A protein surface that mixes glutamates with prolines, glycines and aromatic rings poses an awkward chemical problem. Carboxylates are costly to pull out of water, rings offer nonpolar faces to cover, and exposed backbone needs hydrogen-bond partners at the right distance and angle. Such a patch lies on the S-adenosylmethionine decarboxylase proenzyme from Cellulomonadaceae, the target here, whose sequence as shown may be just one domain of the protein.

Target sequence: MPTDQVNRNLVYVFDVSGGDPALLDDETTVRTCIAQVVDRAGLTPLGETSHRFAPQGFSMATLLAESHLAVHTWPEEGTAYLTLTTCRAPSSGSFEEDTRSLLRETFSAAGVTVRTLL

The binder is a nanobody, with three variable loops called CDR1, CDR2 and CDR3.

Starting sequence: EVQLQASGGGFVQPGGSLRLSCAASGYSISRYLMGWFRQAPGKEREFVSAINAVNPSYTYYADSVKGRFTISRDNSKNTVYLQMNSLRAEDTATYYCAPARRDRSSGRWEARGYWGQGTQVTVSS

A model of the two together, with the target as the first chain:
Amino acid sequence: MPTDQVNRNLVYVFDVSGGDPALLDDETTVRTCIAQVVDRAGLTPLGETSHRFAPQGFSMATLLAESHLAVHTWPEEGTAYLTLTTCRAPSSGSFEEDTRSLLRETFSAAGVTVRTLL
Amino acid sequence: EVQLQASGGGFVQPGGSLRLSCAASGYSISRYLMGWFRQAPGKEREFVSAINAVNPSYTYYADSVKGRFTISRDNSKNTVYLQMNSLRAEDTATYYCAPARRDRSSGRWEARGYWGQGTQVTVSS
């Protein structure tokens, strides 16, 4: 593909802290947020697996055409992290900052940090 | 030096009440999920209660104490509390406080880091 730009090992890790326990435990909230992240990255979801923990906590992994995304929440601690691995650069140059803001708003978090490998 | 000092134990009749305190020094508890654990002679240490660091209205209790015990915290005093009402003989134990976490694969609450000698609660008629 002449327009295709491939970065083989883009890895983003977003760490959420000080999040609302009820929002972190709400599966619909997490799934909606993940769908928005994938869409903003311009990536194509192929399938997913998930697990609800008792009495609270949720994990989900989404297989993407070019890689994968995983989210894990710990409502008891007010934390979560999201890892996105992709071989295709996100469509927006502001992807990191937009995703930080989305996560902060989604979980009413005190903070979100991002690390990018590569 | 980190210390967790549990206090407020004692002898009480069944149906009575006690209030335990756990004062921390050497670090701030404001960032930690804090818990109470107890151990009776000849038994393994068990989870009693925990309180969320971010929203202290989110509290967690072992089934055996739910409705009778209330955990709270006062971050300005670096202290966590356990109000124990309707005490029973089976509540007799040494009570410890510690930062806690929930192990996701087993669902068990685990004490993390250091806890002191604890405070003895004895419920007997």

Residues are numbered sequentially along each chain, not by an antibody convention. Every structure and every effect on binding described here is a computed prediction, plausible perhaps, but never measured. Each mutant is made from the best design so far and compared with it. At first that is the starting nanobody, which has no reliable predicted position on the target.

The first mutant combines V54F in CDR2 with R104Y in CDR3, and predicted affinity falls. Both mutations add aromatic rings, and the second removes a positive charge. Neither parent nor mutant docks convincingly, so there are no contacts to explain the loss, and it cannot be assigned to either mutation. The pair is dropped.

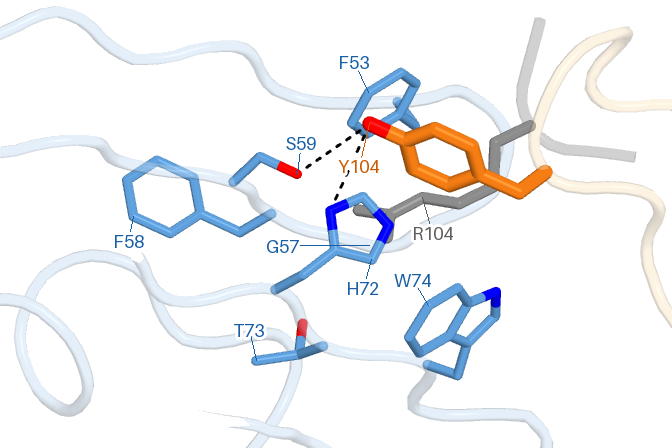
R104Y near target residues including F53, H72 and W74, with the old side chain in gray, the new one in orange and the target's residues in blue. These views use one predicted model apiece and draw its polar contacts as dashes; a bond that most other predictions lack is treated as absent in the text.

R104E, in CDR3, underperforms the starting design in silico. It reverses the charge, which could be unhelpful near an acidic patch, but the binder's placement remains too uncertain to identify any repulsion.

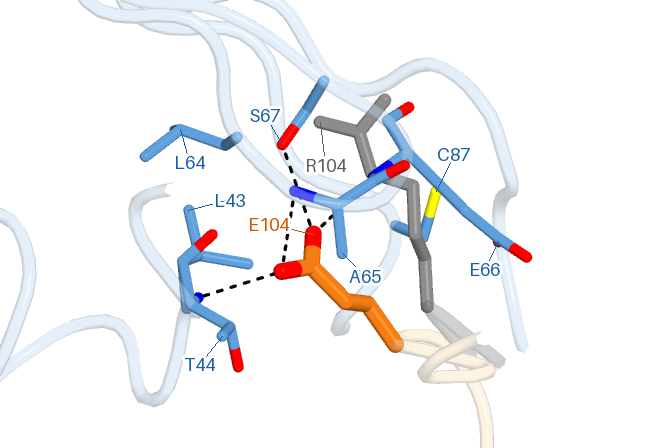
R104E, with the old binder laid onto the new pose, near target residues including L64, E66 and S67.

With R104Y alone, predicted affinity falls. The binder still finds no settled position, but this mutant shows that the tyrosine is unfavorable even without V54F.

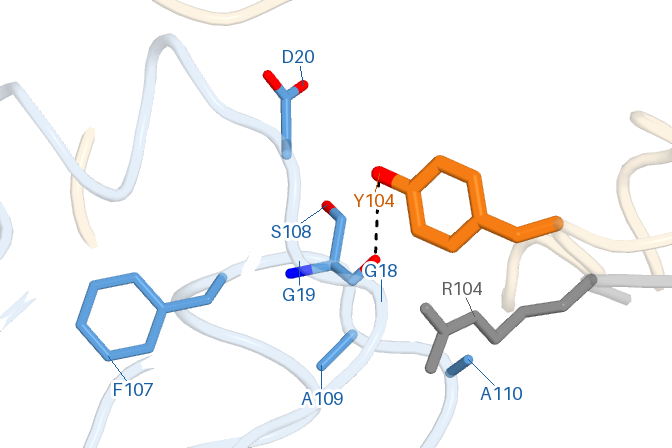
R104Y, with the old binder laid onto the new pose, near target residues including G18, D20 and F107.

N52D, in CDR2, lowers predicted affinity. Aspartate has almost the shape of asparagine, but it carries a negative charge and loses the amide's ability to donate hydrogen bonds. Either difference might matter, though there is no trustworthy complex in which to check.

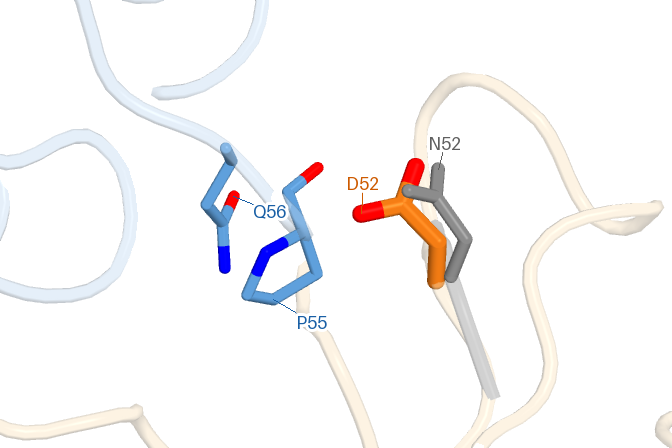
N52D, with the old binder laid onto the new pose, beside target P55 and Q56.

The R104I mutant underperforms in silico, again without a dependable binding mode. An aromatic, an acidic and now an aliphatic replacement have all fared worse than arginine. This suggests that its charge, reach or hydrogen-bond donors are useful at this CDR3 position.

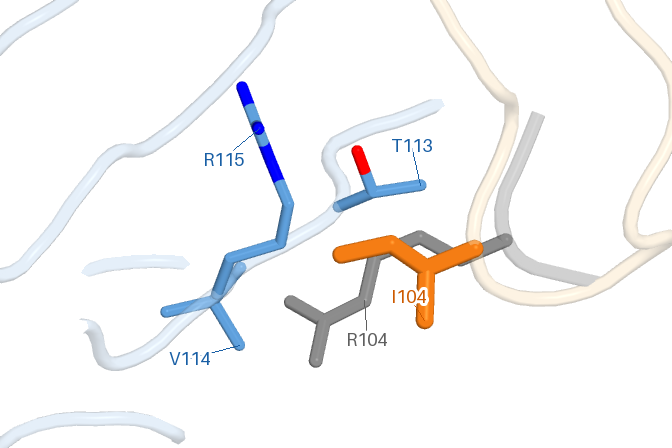
R104I, with the old binder laid onto the new pose, near target T113, V114 and R115.

Predicted affinity falls with G107K, further along CDR3. Lysine adds a positive charge and takes away glycine's backbone freedom. The docking is unresolved with either residue, so the cause is unclear, and the starting design stays in place.

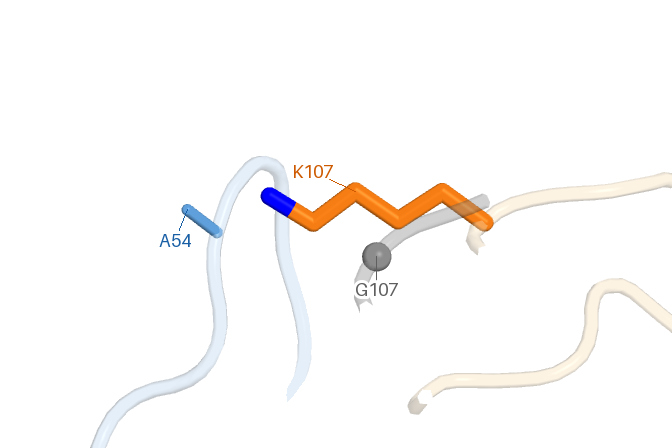
G107K beside target A54.

S28P, in CDR1, raises predicted affinity and becomes the best design so far. The nanobody now adopts a recognizable pose, yet the new proline makes no consistent contact with the target. Its effect is presumably indirect: a proline ring restricts the backbone and may hold CDR1 in a shape that helps the other loops dock.

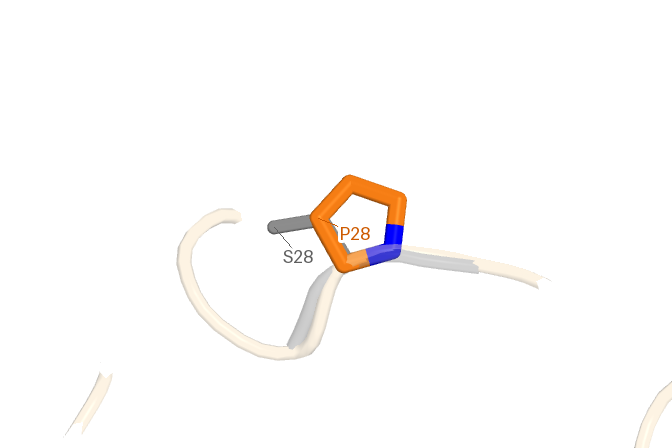
S28P, with the old binder laid onto the new pose and no target residue close enough to be drawn.

On this background, Y58V in CDR2 sends predicted affinity sharply down. The tyrosine rests against target P21, a common kind of pairing between an aromatic face and a proline ring. With the shorter valine, the pose is no longer reliable. This design may depend on that contact to stay in place, and the tyrosine is kept.

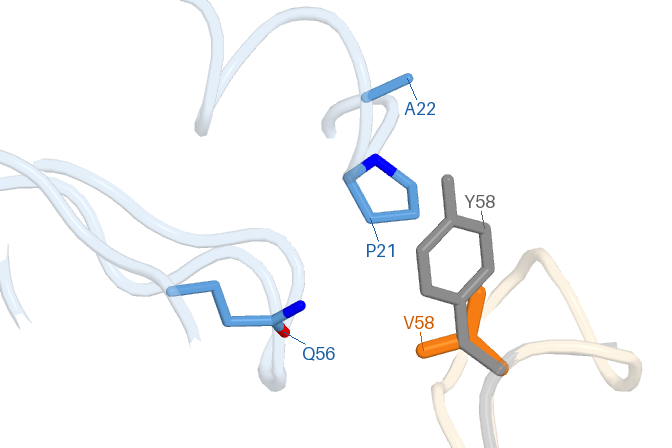
Y58V, with the mutant laid onto the earlier design's pose, near target P21, A22 and Q56.

R102A, in CDR3, underperforms the S28P design in silico. The arginine lies against target P55, and after the mutation the binder loses its defined position. Alanine's lone methyl group is probably too small to cover that proline.

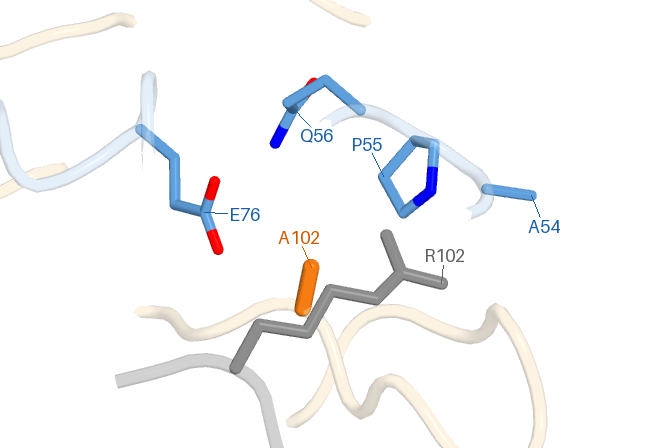
R102A near target A54, P55, Q56 and E76.

Predicted affinity rises with L33P in CDR1, and the mutation is carried forward. Leucine touches both E76 and E77 of the target, whereas proline touches only E77. The new contacts appear in CDR2, where binder N52 settles against target E76 and binder A53 forms a backbone-to-backbone hydrogen bond with the same glutamate. A reasonable inference is that the compact proline lets CDR2 approach more closely. A mutation can give up a contact of its own and still improve the modelled interface around it.

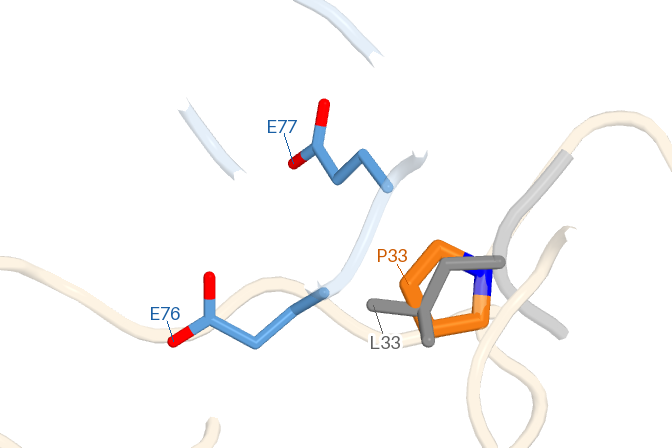
L33P beside target E76 and E77.

The double mutant with N55D in CDR2 and R102V in CDR3 outperforms the best design so far in silico, and both mutations are kept. Binder position 55 sits against target P21 as either asparagine or aspartate. More changes at position 102, where arginine has been hydrogen bonding to the backbone of target A54 and Q56, covering P55 and forming a salt bridge with E76. Valine gives up the polar bonds and simply nestles against P55 and E76.

Elsewhere, binder P33 gains contact with target E76, while binder V54 leaves target P21, binder Y60 leaves target E76, and binder R101 loses its salt bridge to target E77. The contacts alone would hardly suggest an improvement. Exposed salt bridges often yield little once the cost of shedding water is paid, and valine may offer the nonpolar bulk that alanine lacked. Still, neither mutation can take the credit by itself.

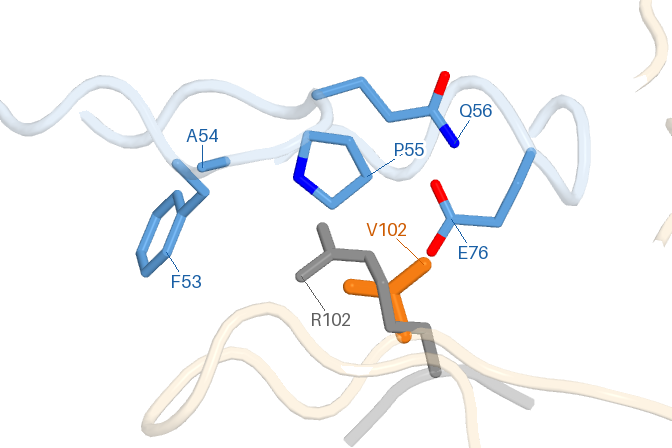
R102V among target F53, A54, P55, Q56 and E76.

R101F, in CDR3, causes a large fall in predicted affinity. The arginine has no persistent partner on the target at this stage, and the phenylalanine only grazes target P55, but the whole nanobody docks differently. The arginine may support the loop's shape or its attraction to the acidic patch. A residue without direct contacts is not necessarily free to change.

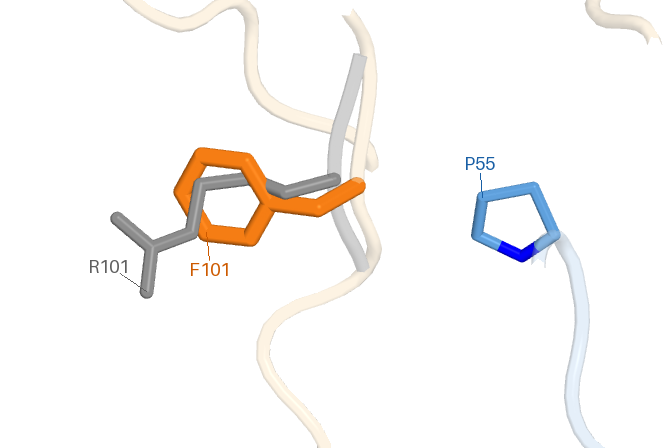
R101F, with the old binder laid onto the new pose, beside target P55.

Y58F in CDR2 leaves predicted affinity essentially unchanged. The phenylalanine keeps the contact with target P21 and also reaches target A22, so the tyrosine's hydroxyl seems to contribute little. With no clear gain, the tyrosine stays.

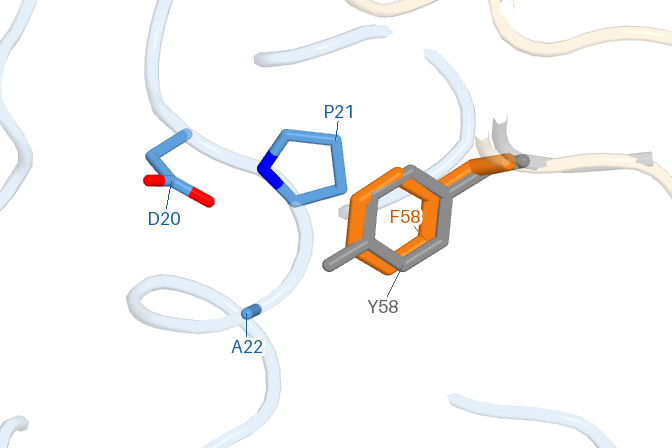
Y58F near target D20, P21 and A22.

The Y58P mutant underperforms by a wide margin in silico. In place of a ring resting on target P21, there is now no credible pose at all. Proline removes a backbone hydrogen-bond donor and limits the chain's geometry, which may distort this end of CDR2.

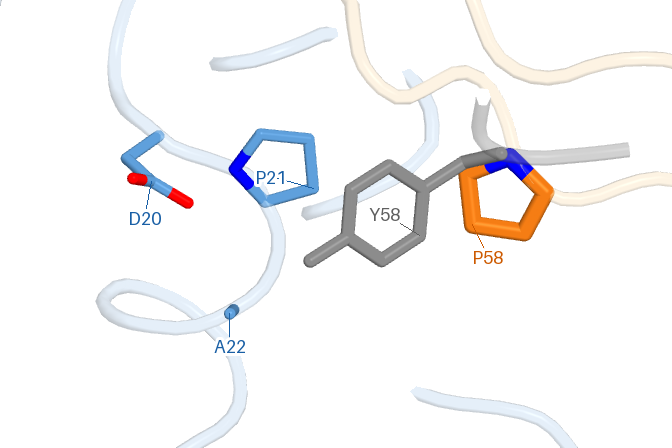
Y58P near target D20, P21 and A22.

Y58V, made on the current design, raises predicted affinity and becomes the best design so far. Valine only brushes target P21, and binder Y60 loses its contact with target Q56, so the contacts do not account for the gain. The same mutation was very damaging before L33P, N55D and R102V were in place. Perhaps the interface no longer needs the aromatic ring as a support, and valine, unlike proline, suits the extended backbone typical of this part of a nanobody. The value of a mutation depends on the design that receives it.

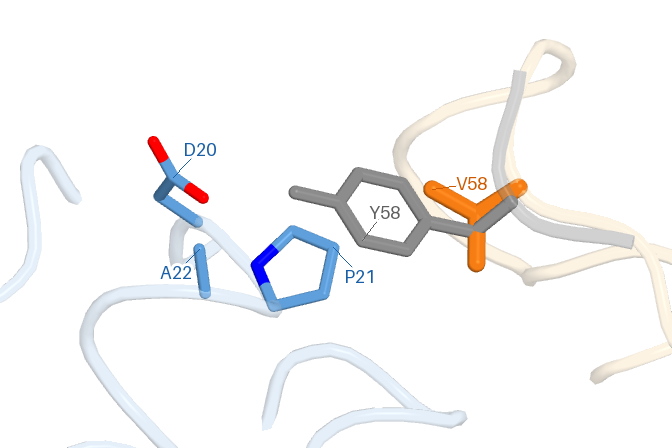
Y58V near target D20, P21 and A22.

Predicted affinity falls steeply with A53G in CDR2. The backbone hydrogen bond to target E76 survives, but the contact with target E77 disappears along with alanine's methyl group. Binder Y60 regains target Q56, and binder R101 reaches target W74 and forms a salt bridge with E77, yet these additions do not compensate. The methyl group probably fills a small space, and glycine may also loosen the loop at an important point.

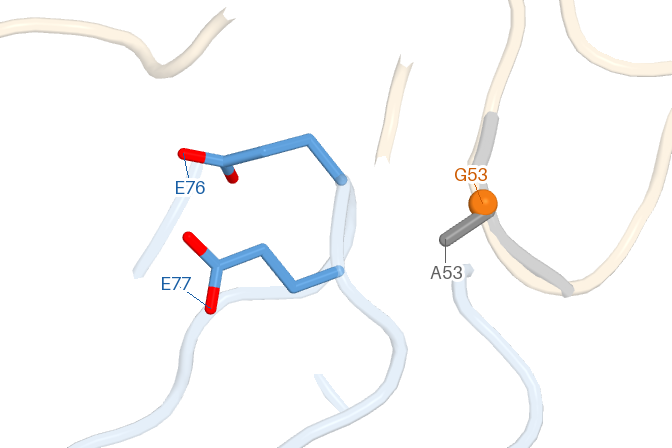
A53G beside target E76 and E77.

Combining P33S in CDR1 with D55N in CDR2 gives a mutant that underperforms in silico, and it is discarded. Serine keeps proline's contact with target E76 but loses E77, while the restored asparagine lies against target P21 just as aspartate does. Binder Y60 picks up target Q56 and E76, and binder R101 touches target W74. The lost E77 contact echoes A53G and makes P33S a plausible cause, but the two mutations cannot be separated here.

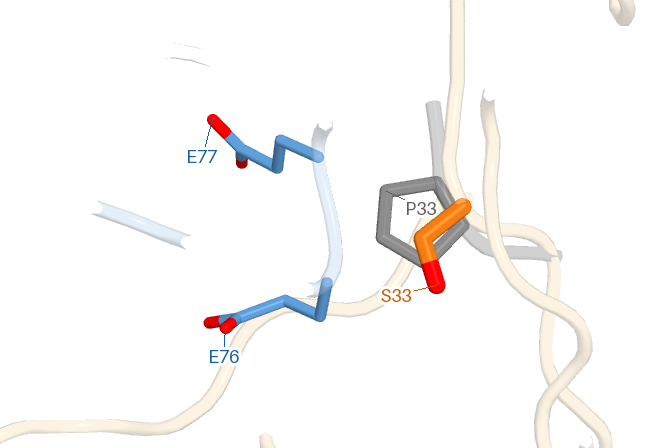
P33S beside target E76 and E77.

The best design overall carries S28P, L33P, N55D, Y58V and R102V. It far outperforms the starting nanobody in silico, although its predicted interface is only moderately certain.

Final sequence: EVQLQASGGGFVQPGGSLRLSCAASGYPISRYPMGWFRQAPGKEREFVSAINAVDPSVTYYADSVKGRFTISRDNSKNTVYLQMNSLRAEDTATYYCAPARVDRSSGRWEARGYWGQGTQVTVSS

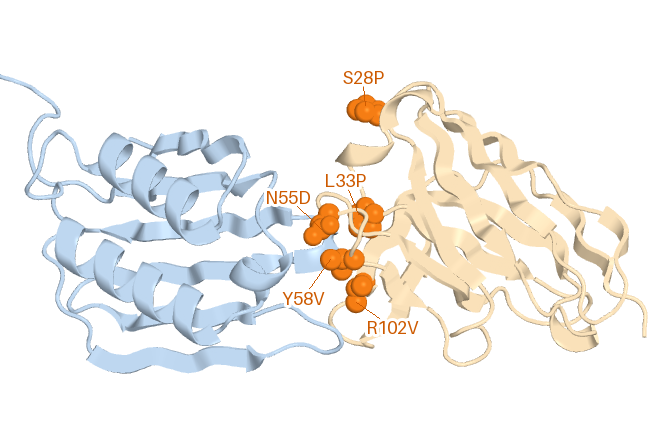
The whole final complex, with the target in pale blue, the binder in pale orange and the side chains that differ from the start as orange spheres.

The predictions favor a close fit around target E76 and E77, made largely by compact residues. Proline at binder position 33 touches both glutamates, and alanine at 53 bonds to the backbone of E76 while its methyl group meets E77. Asparagine at 52 lies against target P21 and E76 and hydrogen bonds to the backbone of P75 and E76, a setting that may explain why an acid fares worse there. Binder W109 also covers E76, and binder R112 supplies a salt bridge to E77, though neither was varied.

Around this center, the modelled interface pairs valine at binder position 102 with target P55 and E76, binder V54 with target G18, and binder D55 with target P21. Arginine is preferred at 104, where it lies against target F53 and W74 and hydrogen bonds to the backbone of T73. Proline at 28 and arginine at 101 appear to help indirectly, and valine at 58 is favored only once the other mutations are present.

The predictions argue against glycine at binder position 53, proline at 58, phenylalanine at 101 and, on the earlier backgrounds tested, alanine at 102 or the replacement of R104. They also give no reason to add salt bridges or peripheral contacts at the expense of the snug fit against the target's two glutamates.